# Fitting a nanobody to a gamma-butyrobetaine hydroxylase-like domain

A lone tryptophan, reaching in from a helix, marked a binding site otherwise built from strands and loops. It belonged to our target, a gamma-butyrobetaine hydroxylase-like N-terminal domain-containing protein from Planctomycetia. Every structure and binding outcome here came from computational prediction, and none was measured at the bench.

The target sequence: MDAPKSIEASRDDRELRITWNDGHQSAYGFKYLREQCQCAQCVDEITGELLLDPDSVPTDIQINDAKLVGNYALKIIWSNGHDTGLYTWIRLRELCHSSTGQQPPTGTDD

The starting nanobody, numbered sequentially rather than by an antibody scheme: QVQLQESGGGLVQAGGSLRLSCAASGNPLALISVGWYRQAPGKEREFVAAINLLGNTNYADSVKGRFTISRDNAKNTVYLQMNSLKPEDTAVYYCASDDEEYWGQGTQVTVSS

Predicted complex (target, then binder):
């Protein structure tokens, strides 16, 4: 199982960025990442049905904090109060967006 | 296993500066959310400063404006820069993971008047 080497978040770009031990780099838009939450409030644990309304996720959502859970996952605390989302390293690797429609994350920022 | 190691303590005169380091081995993410704590003889251990994944920092009122916590992900190290030191800052300083499961052995800071 590959694990992160570093994790960073950019408020300005609204992205979570992970460098993995194998050197791969991935980036996740905050709104996208919030929409992919698989906690029991977002996905029915028995049927697999999506309970989260994607339109209810603000486009300007932010990550307020994050915590490691064991050695296998990241718990994210969102600006809208949602704090039950757990993202395993396997799940985050599956969600990698950086290879599709690649957009440089930088602009004229400082 | 995850191990935390403090360094940088010592004896310094009031008004001086020290920089403490906290290094982790075993898990490079051990320092993703880290706090510094201190304990003077006969006193309870107290919170000093913390830094989270986003780089947000939090400080005890007694050290605000004098101490700065920072993280260097490339070196897997968290620093506590201590400026304008006072005799009241004399203590053993510890770094600890956010869940307080892992603690360093501590480094002595002594501030003479």
């Amino acid at each position: 199982m590959d694990a992160p080497k570093s994790i960073e978040a950019s408020r300005d770009d609204r992205e979570l960025r992970i460098t993995w031990n194998d050197g791969h780099q991935s980036a996740y838009g905050f709104k996208y990442l919030r929409e992919q939450c698989q906690c029991a409030q977002c996905v029915d644990e028995i049927t697999g049905e999506l309970l989260l309304d994607p339109d209810s996720v603000p486009t300007d959502i932010q990550i307020n904090d994050a915590k490691l859970v064991g050695n296998y996952a990241l718990k994210i605390i969102w600006s809208n109060g949602h704090d039950t989302g757990l993202y395993t390293w396997i799940r985050l690797r599956e969600l990698c967006h950086s290879s599709t429609g690649q957009q440089p994350p930088t602009g004229t920022d400082d | 296993q995850v191990q935390l190691q403090e360094s940088g303590g010592g004896l310094v005169q009031a008004g001086g500066s020290l920089r403490l380091s906290c290094a982790a081995s075993g898990n490079p993410l051990a320092l993703i959310s880290v706090g510094w704590y201190r304990q003077a003889p006969g006193k309870e251990r107290e919170f000093v400063a913390a830094i989270n994944l986003l780089g947000n920092t939090n400080y005890a009122d007694s050290v605000k404006g004098r101490f700065t916590i920072s993280r260097d992900n490339a070196k897997n190290t968290v620093y506590l820069q201590m400026n304008s030191l006072k005799p009241e800052d004399t203590a053993v300083y510890y770094c600890a993971s956010d869940d307080e499961e892992y603690w360093g052995q501590g480094t002595q800071v002594t501030v003479s008047s």

At the outset, the binder's CDR1 laid Leu29 against that tryptophan, Trp89, and against the target's Pro4, Ser6, Ile7 and Leu68, with binder Ile32 alongside. In CDR2, Asn52 met the target's Asp65, Leu53 met Ile7 and Ala9, and Leu54 met Ala9 and Ile63. From CDR3, Asp98 formed a salt bridge with the target's Lys67. A script chose each substitution and applied it to the current lead, the best design up to that point.

## CDR3 and CDR2 along the target's strands

We begin in CDR3 with E100G, whose affinity in silico was on par with the starting design. The binder's Glu100 had no steady contact with the target, and neither did the glycine, so there was apparently little to lose. The starting design remained the lead.

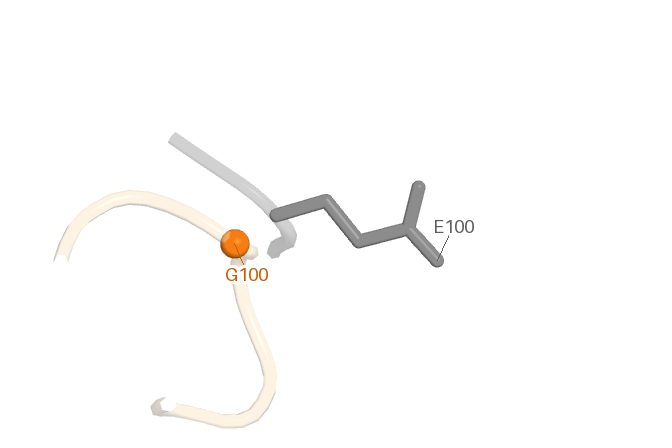
E100G, with no target residue near enough to draw; close-ups show the old side chain in gray, the new one in orange and target residues in blue. Throughout, dashed lines are the polar contacts of just the one model drawn; the text goes by what most predictions agree on, which may be fewer bonds.

For L54N, in CDR2, the model expected binding to fall. Leu54 had rested on the target's Ala9 and Ile63, and with asparagine there the complex could no longer be placed reliably. A polar amide was probably a poor partner for those hydrocarbon side chains. Leucine stayed.

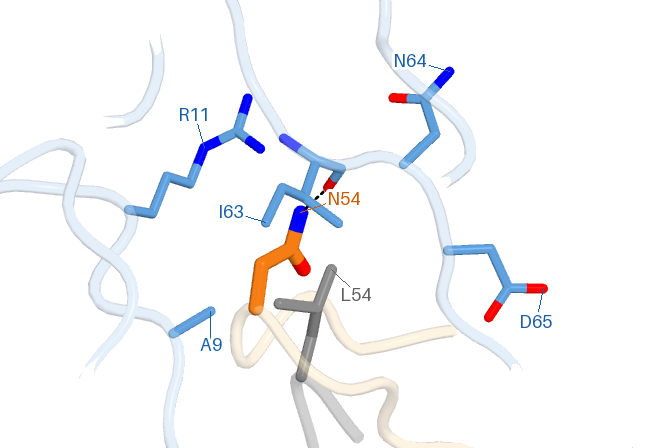
L54N with target residues Ala9, Arg11, Ile63, Asn64 and Asp65.

Next came D98R, in CDR3, and the prediction was essentially no change from the current lead. The salt bridge to the target's Lys67 vanished, and the arginine only grazed Asp65. Elsewhere, binder Asn56 gained a hydrogen bond to the target's Arg11, which may have compensated. The substitution was not kept.

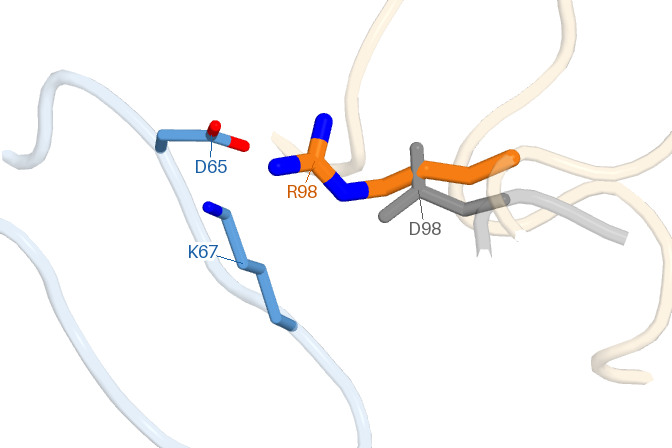
D98R with target residues Asp65 and Lys67.

D98S, at the same position, basically moved predicted binding nowhere and was also set aside. Serine merely brushed the target's Lys67. With the charge first reversed and now removed at no clear cost, that salt bridge seemed to be worth little, as is common for ion pairs exposed to water.

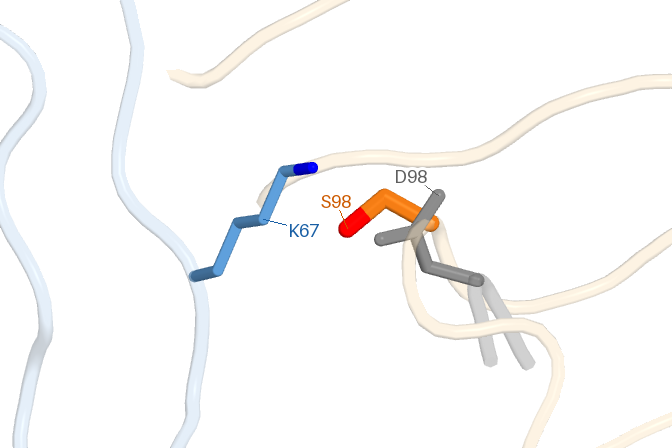
D98S with target residue Lys67.

After D98N, the binder showed a predicted gain in affinity over the current lead. Asparagine gave up the salt bridge too, but stayed against the target's Lys67, reached Leu68 and hydrogen-bonded to the Leu68 backbone. Unlike a charged aspartate, an amide can donate a hydrogen bond. Neither arginine nor serine had made this link, so it plausibly explained the gain. This design became the lead.

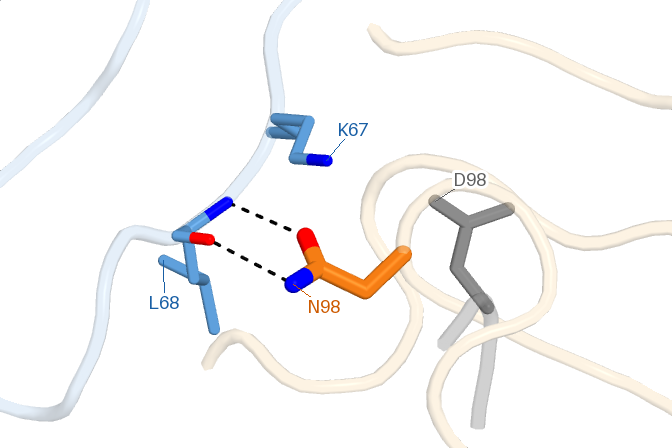
D98N with target residues Lys67 and Leu68.

G55R, within CDR2, was computed to favor binding to the target. Neither glycine nor arginine made steady contact, although the binder's framework residue Asn73 gained a hydrogen bond to the target's Glu8. The effect may have been indirect, perhaps through loop shape, but the contacts did not settle it. Arg55 joined Asn98 in the lead.

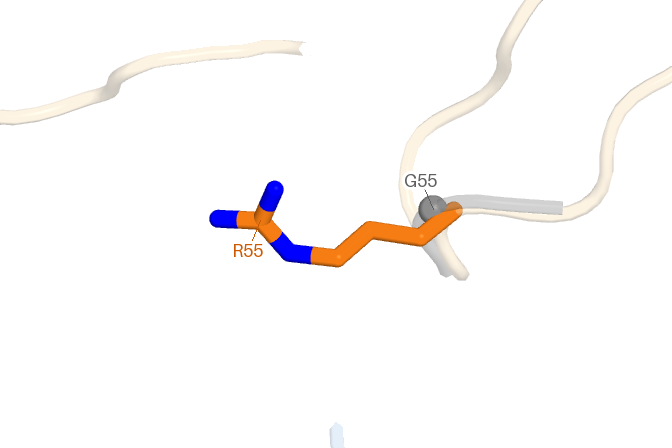
G55R, with no target residue near enough to draw.

## CDR1 and the patch around Trp89

In silico, the L29I variant's affinity roughly matched the current lead. Isoleucine kept leucine's contacts with the target's Pro4, Ser6, Ile7, Leu68 and Trp89, and added Ala3. Meanwhile, binder Leu53 shifted from the target's Ile7 and Glu8 toward Asp65 and Ala66. This largely nonpolar patch seemed to accept either isomer, and the lead retained Leu29.

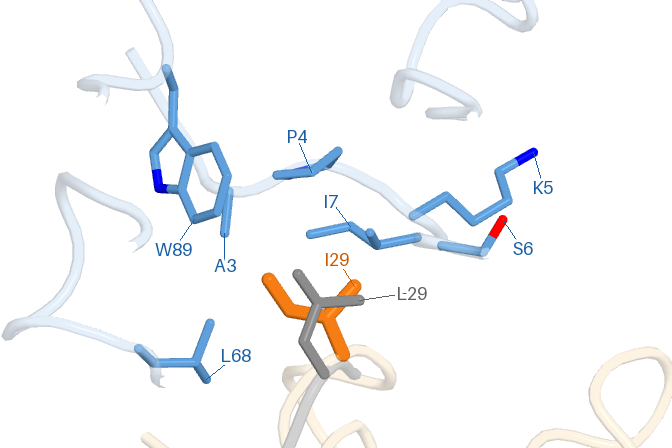
L29I with target residues including Pro4, Ser6, Ile7, Leu68 and Trp89.

For I32Y, the model expected binding to fall steeply. In the current lead, Ile32 sat against the target's Ala66, and with tyrosine no dependable arrangement of the complex emerged. The likely reading was that a long ring with a polar tip could not fit where a compact aliphatic group had. Isoleucine stayed.

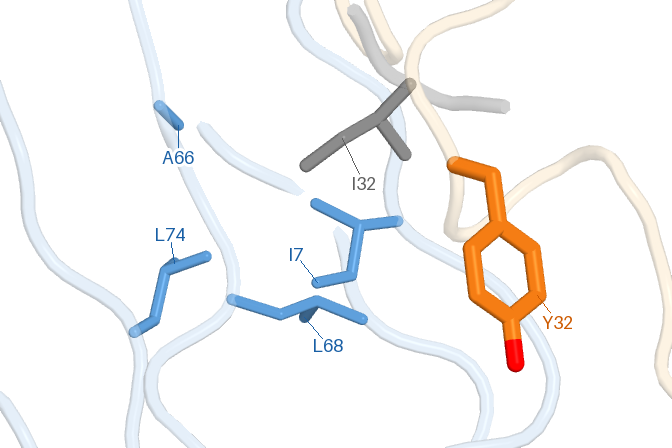
I32Y with target residues Ile7, Ala66, Leu68 and Leu74.

One residue along, S33Y registered as a predicted step back from the current lead. Serine had lightly touched the target's Asp65 and Ala66, while tyrosine only skimmed Asp65. The extra bulk bought no packing and may have disturbed the neighboring loops, though such faint contacts left the cause uncertain. It was dropped.

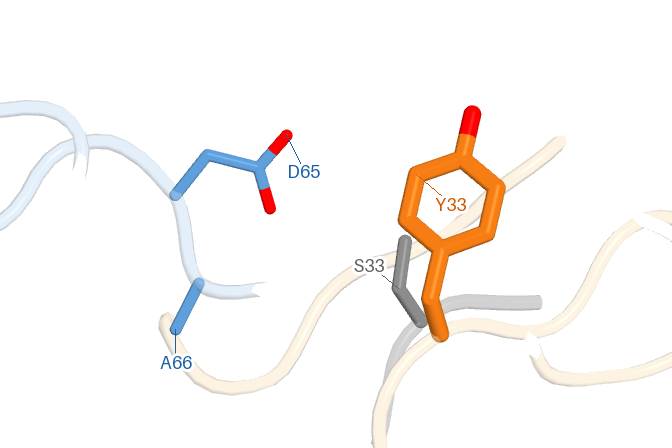
S33Y with target residues Asp65 and Ala66.

P28E basically left computed binding where it was. Proline had been in marginal contact with the target's Pro4 and Lys5, and glutamate just reached Lys5, forming no salt bridge despite the opposite charges. Binder Leu53 again moved toward the target's Asp65 and Ala66. Position 28 looked peripheral, and the lead kept its proline.

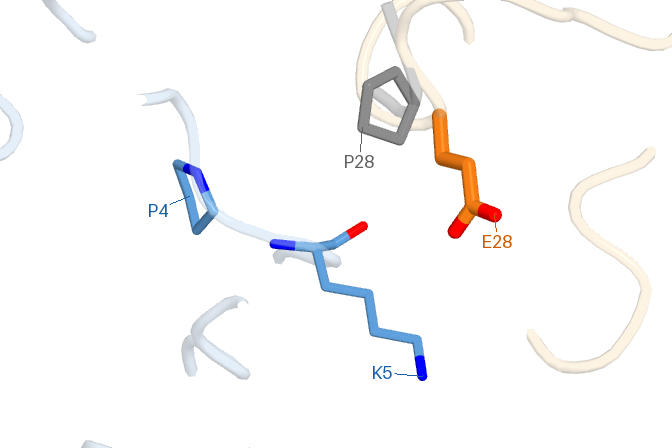
P28E with target residues Pro4 and Lys5.

## The binder's asparagines at the target surface

After N98I, back in CDR3, the binder showed a predicted loss in affinity relative to the current lead. Isoleucine's side chain could not hydrogen-bond to the target's Leu68 backbone, and it made no lasting contact at all. Binder Asp99 also lost a salt bridge that it had been making with Lys67. New hydrogen bonds from binder Asn52 to Asp65, and from Asn56 to the Asn64 backbone, evidently did not make up the difference. Asn98 was retained.

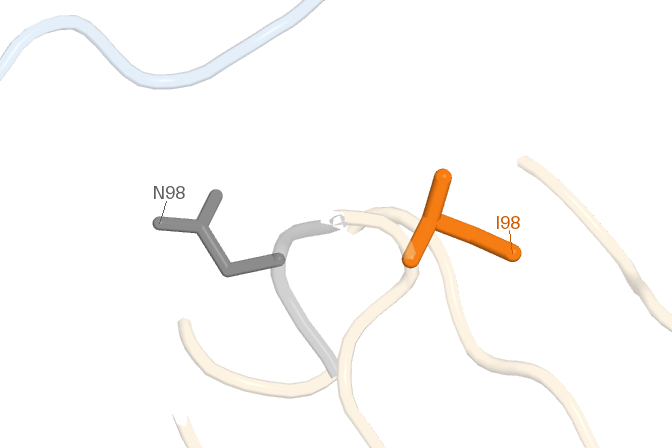
N98I, with the old binder laid onto the new pose and no target residue near enough to draw.

N27D, within CDR1, was computed to disfavor binding. Asn27 had brushed the target's Ala3, Leu68 and Asn71, whereas aspartate held no steady contact. The binder's CDR2 gained hydrogen bonds to the target's Asp65 and Arg11 and to the Asn64 backbone, while binder Asn73 lost its bond to Glu8. A charge may have been unwelcome beside the nonpolar patch, but these mixed changes gave no clear explanation. The lead was unchanged.

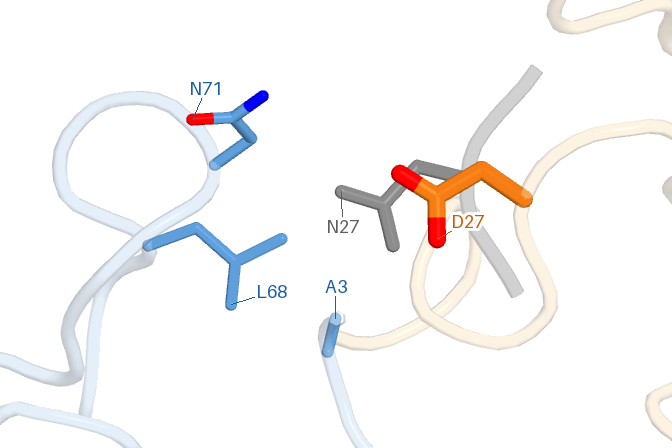
N27D with target residues Ala3, Leu68 and Asn71.

In silico, the affinity of N52T, in CDR2, declined relative to the current lead. Asn52 had lain against the target's Asp65 while hydrogen-bonding to the backbone of Asn64. Threonine kept the contact but lost the bond, presumably because its hydroxyl could not reach as far as the amide. Asparagine stayed.

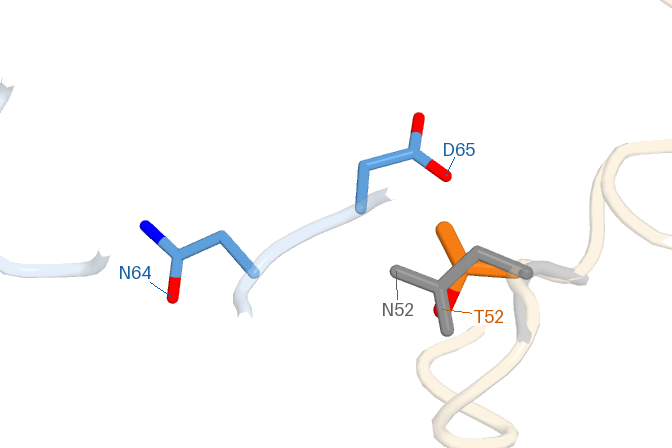
N52T with target residues Asn64 and Asp65.

## The strand faces around Ile7 and Lys67

For L53G, in CDR2, the model expected a sharp drop in binding. Leu53 had covered the target's Ile7, Glu8 and Ala9, and the glycine design had no trustworthy docked position. Removing the side chain probably left a nonpolar surface uncovered and may also have loosened the loop. The design was discarded.

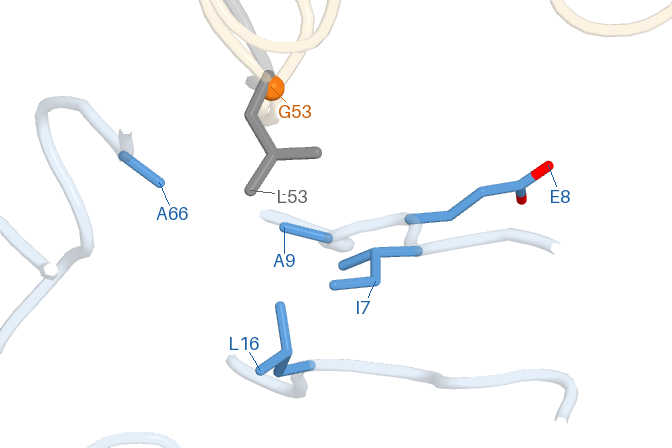
L53G with target residues Ile7, Glu8, Ala9, Leu16 and Ala66.

Then came L53F, a predicted improvement on the current lead. Phenylalanine kept the target's Ile7 and reached Leu16 and Ala66 in place of Glu8 and Ala9. Around it, binder Ile32 gained contact with Ile7, Leu54 met Asn64, and Asn52 hydrogen-bonded to Asp65.

Some polar links disappeared: binder Asn56 to target Arg11, Asn73 to Glu8, and Asp99 to Lys67. Taken with the glycine result, this suggested that filling the hydrophobic space mattered more than preserving those links. Phe53 was carried forward.

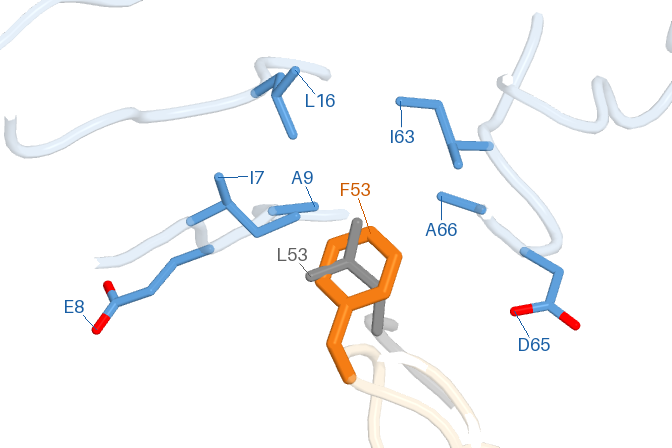
L53F with target residues including Ile7, Ala9, Leu16 and Ala66.

D99Y, in CDR3, pushed predicted binding upward. Asp99, by now without its salt bridge, had simply leaned on the target's Lys67. Tyrosine lay against Lys67, Asp65 and Ile77, and hydrogen-bonded to Asp65. It probably suited this mixed surface because its ring could cover isoleucine and the hydrocarbon stem of lysine while its hydroxyl served an acidic partner. This design took the lead.

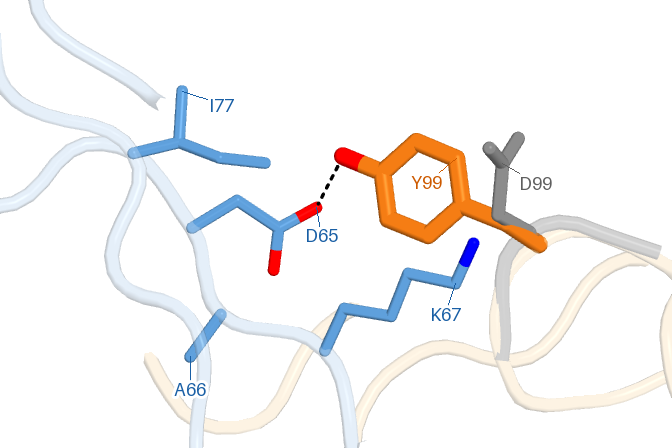
D99Y with target residues Asp65, Ala66, Lys67 and Ile77.

## The whole interface

The best design overall combined D98N, G55R, L53F and D99Y. Its predicted binding was far better than that of the starting nanobody, and its interface was modelled with confidence.

The final sequence: QVQLQESGGGLVQAGGSLRLSCAASGNPLALISVGWYRQAPGKEREFVAAINFLRNTNYADSVKGRFTISRDNAKNTVYLQMNSLKPEDTAVYYCASNYEEYWGQGTQVTVSS

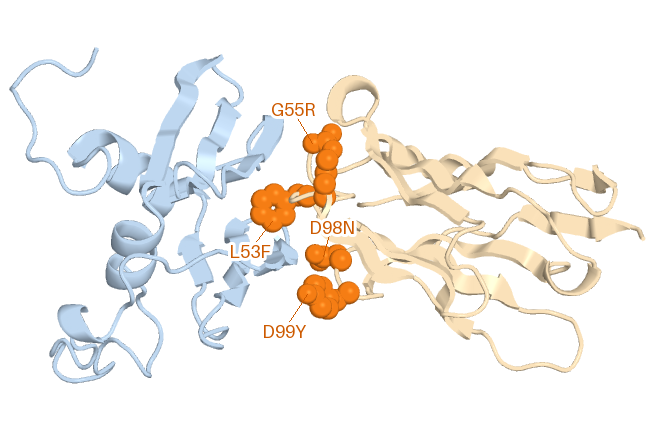
The final complex, with the target in pale blue, the binder in pale orange and side chains that differ from the start as orange spheres.

So what did this target want? The predictions favored a hydrophobic core centered on its Ile7. On the binder, that meant leucine or isoleucine at position 29 against Leu68 and Trp89, a compact isoleucine at 32, phenylalanine at 53 reaching Leu16 and Ala66, and leucine at 54 over Ala9 and Ile63.

Around that core, they favored neutral side chains able to hydrogen-bond: Asn52 to the target's Asn64 backbone and Asp65, Asn98 to the Leu68 backbone, and Tyr99 to Asp65. Binder Arg55 was also favored, for reasons that remained unclear. Salt bridges to the target's Lys67 appeared dispensable, and binder positions 28 and 100 tolerated the substitutions tried.

Above all, the predictions argued against tyrosine at binder position 32 and glycine at 53. They also disfavored tyrosine at 33, asparagine at 54, aspartate at 27, and the threonine at 52 or isoleucine at 98 that gave up a hydrogen bond to the target's backbone.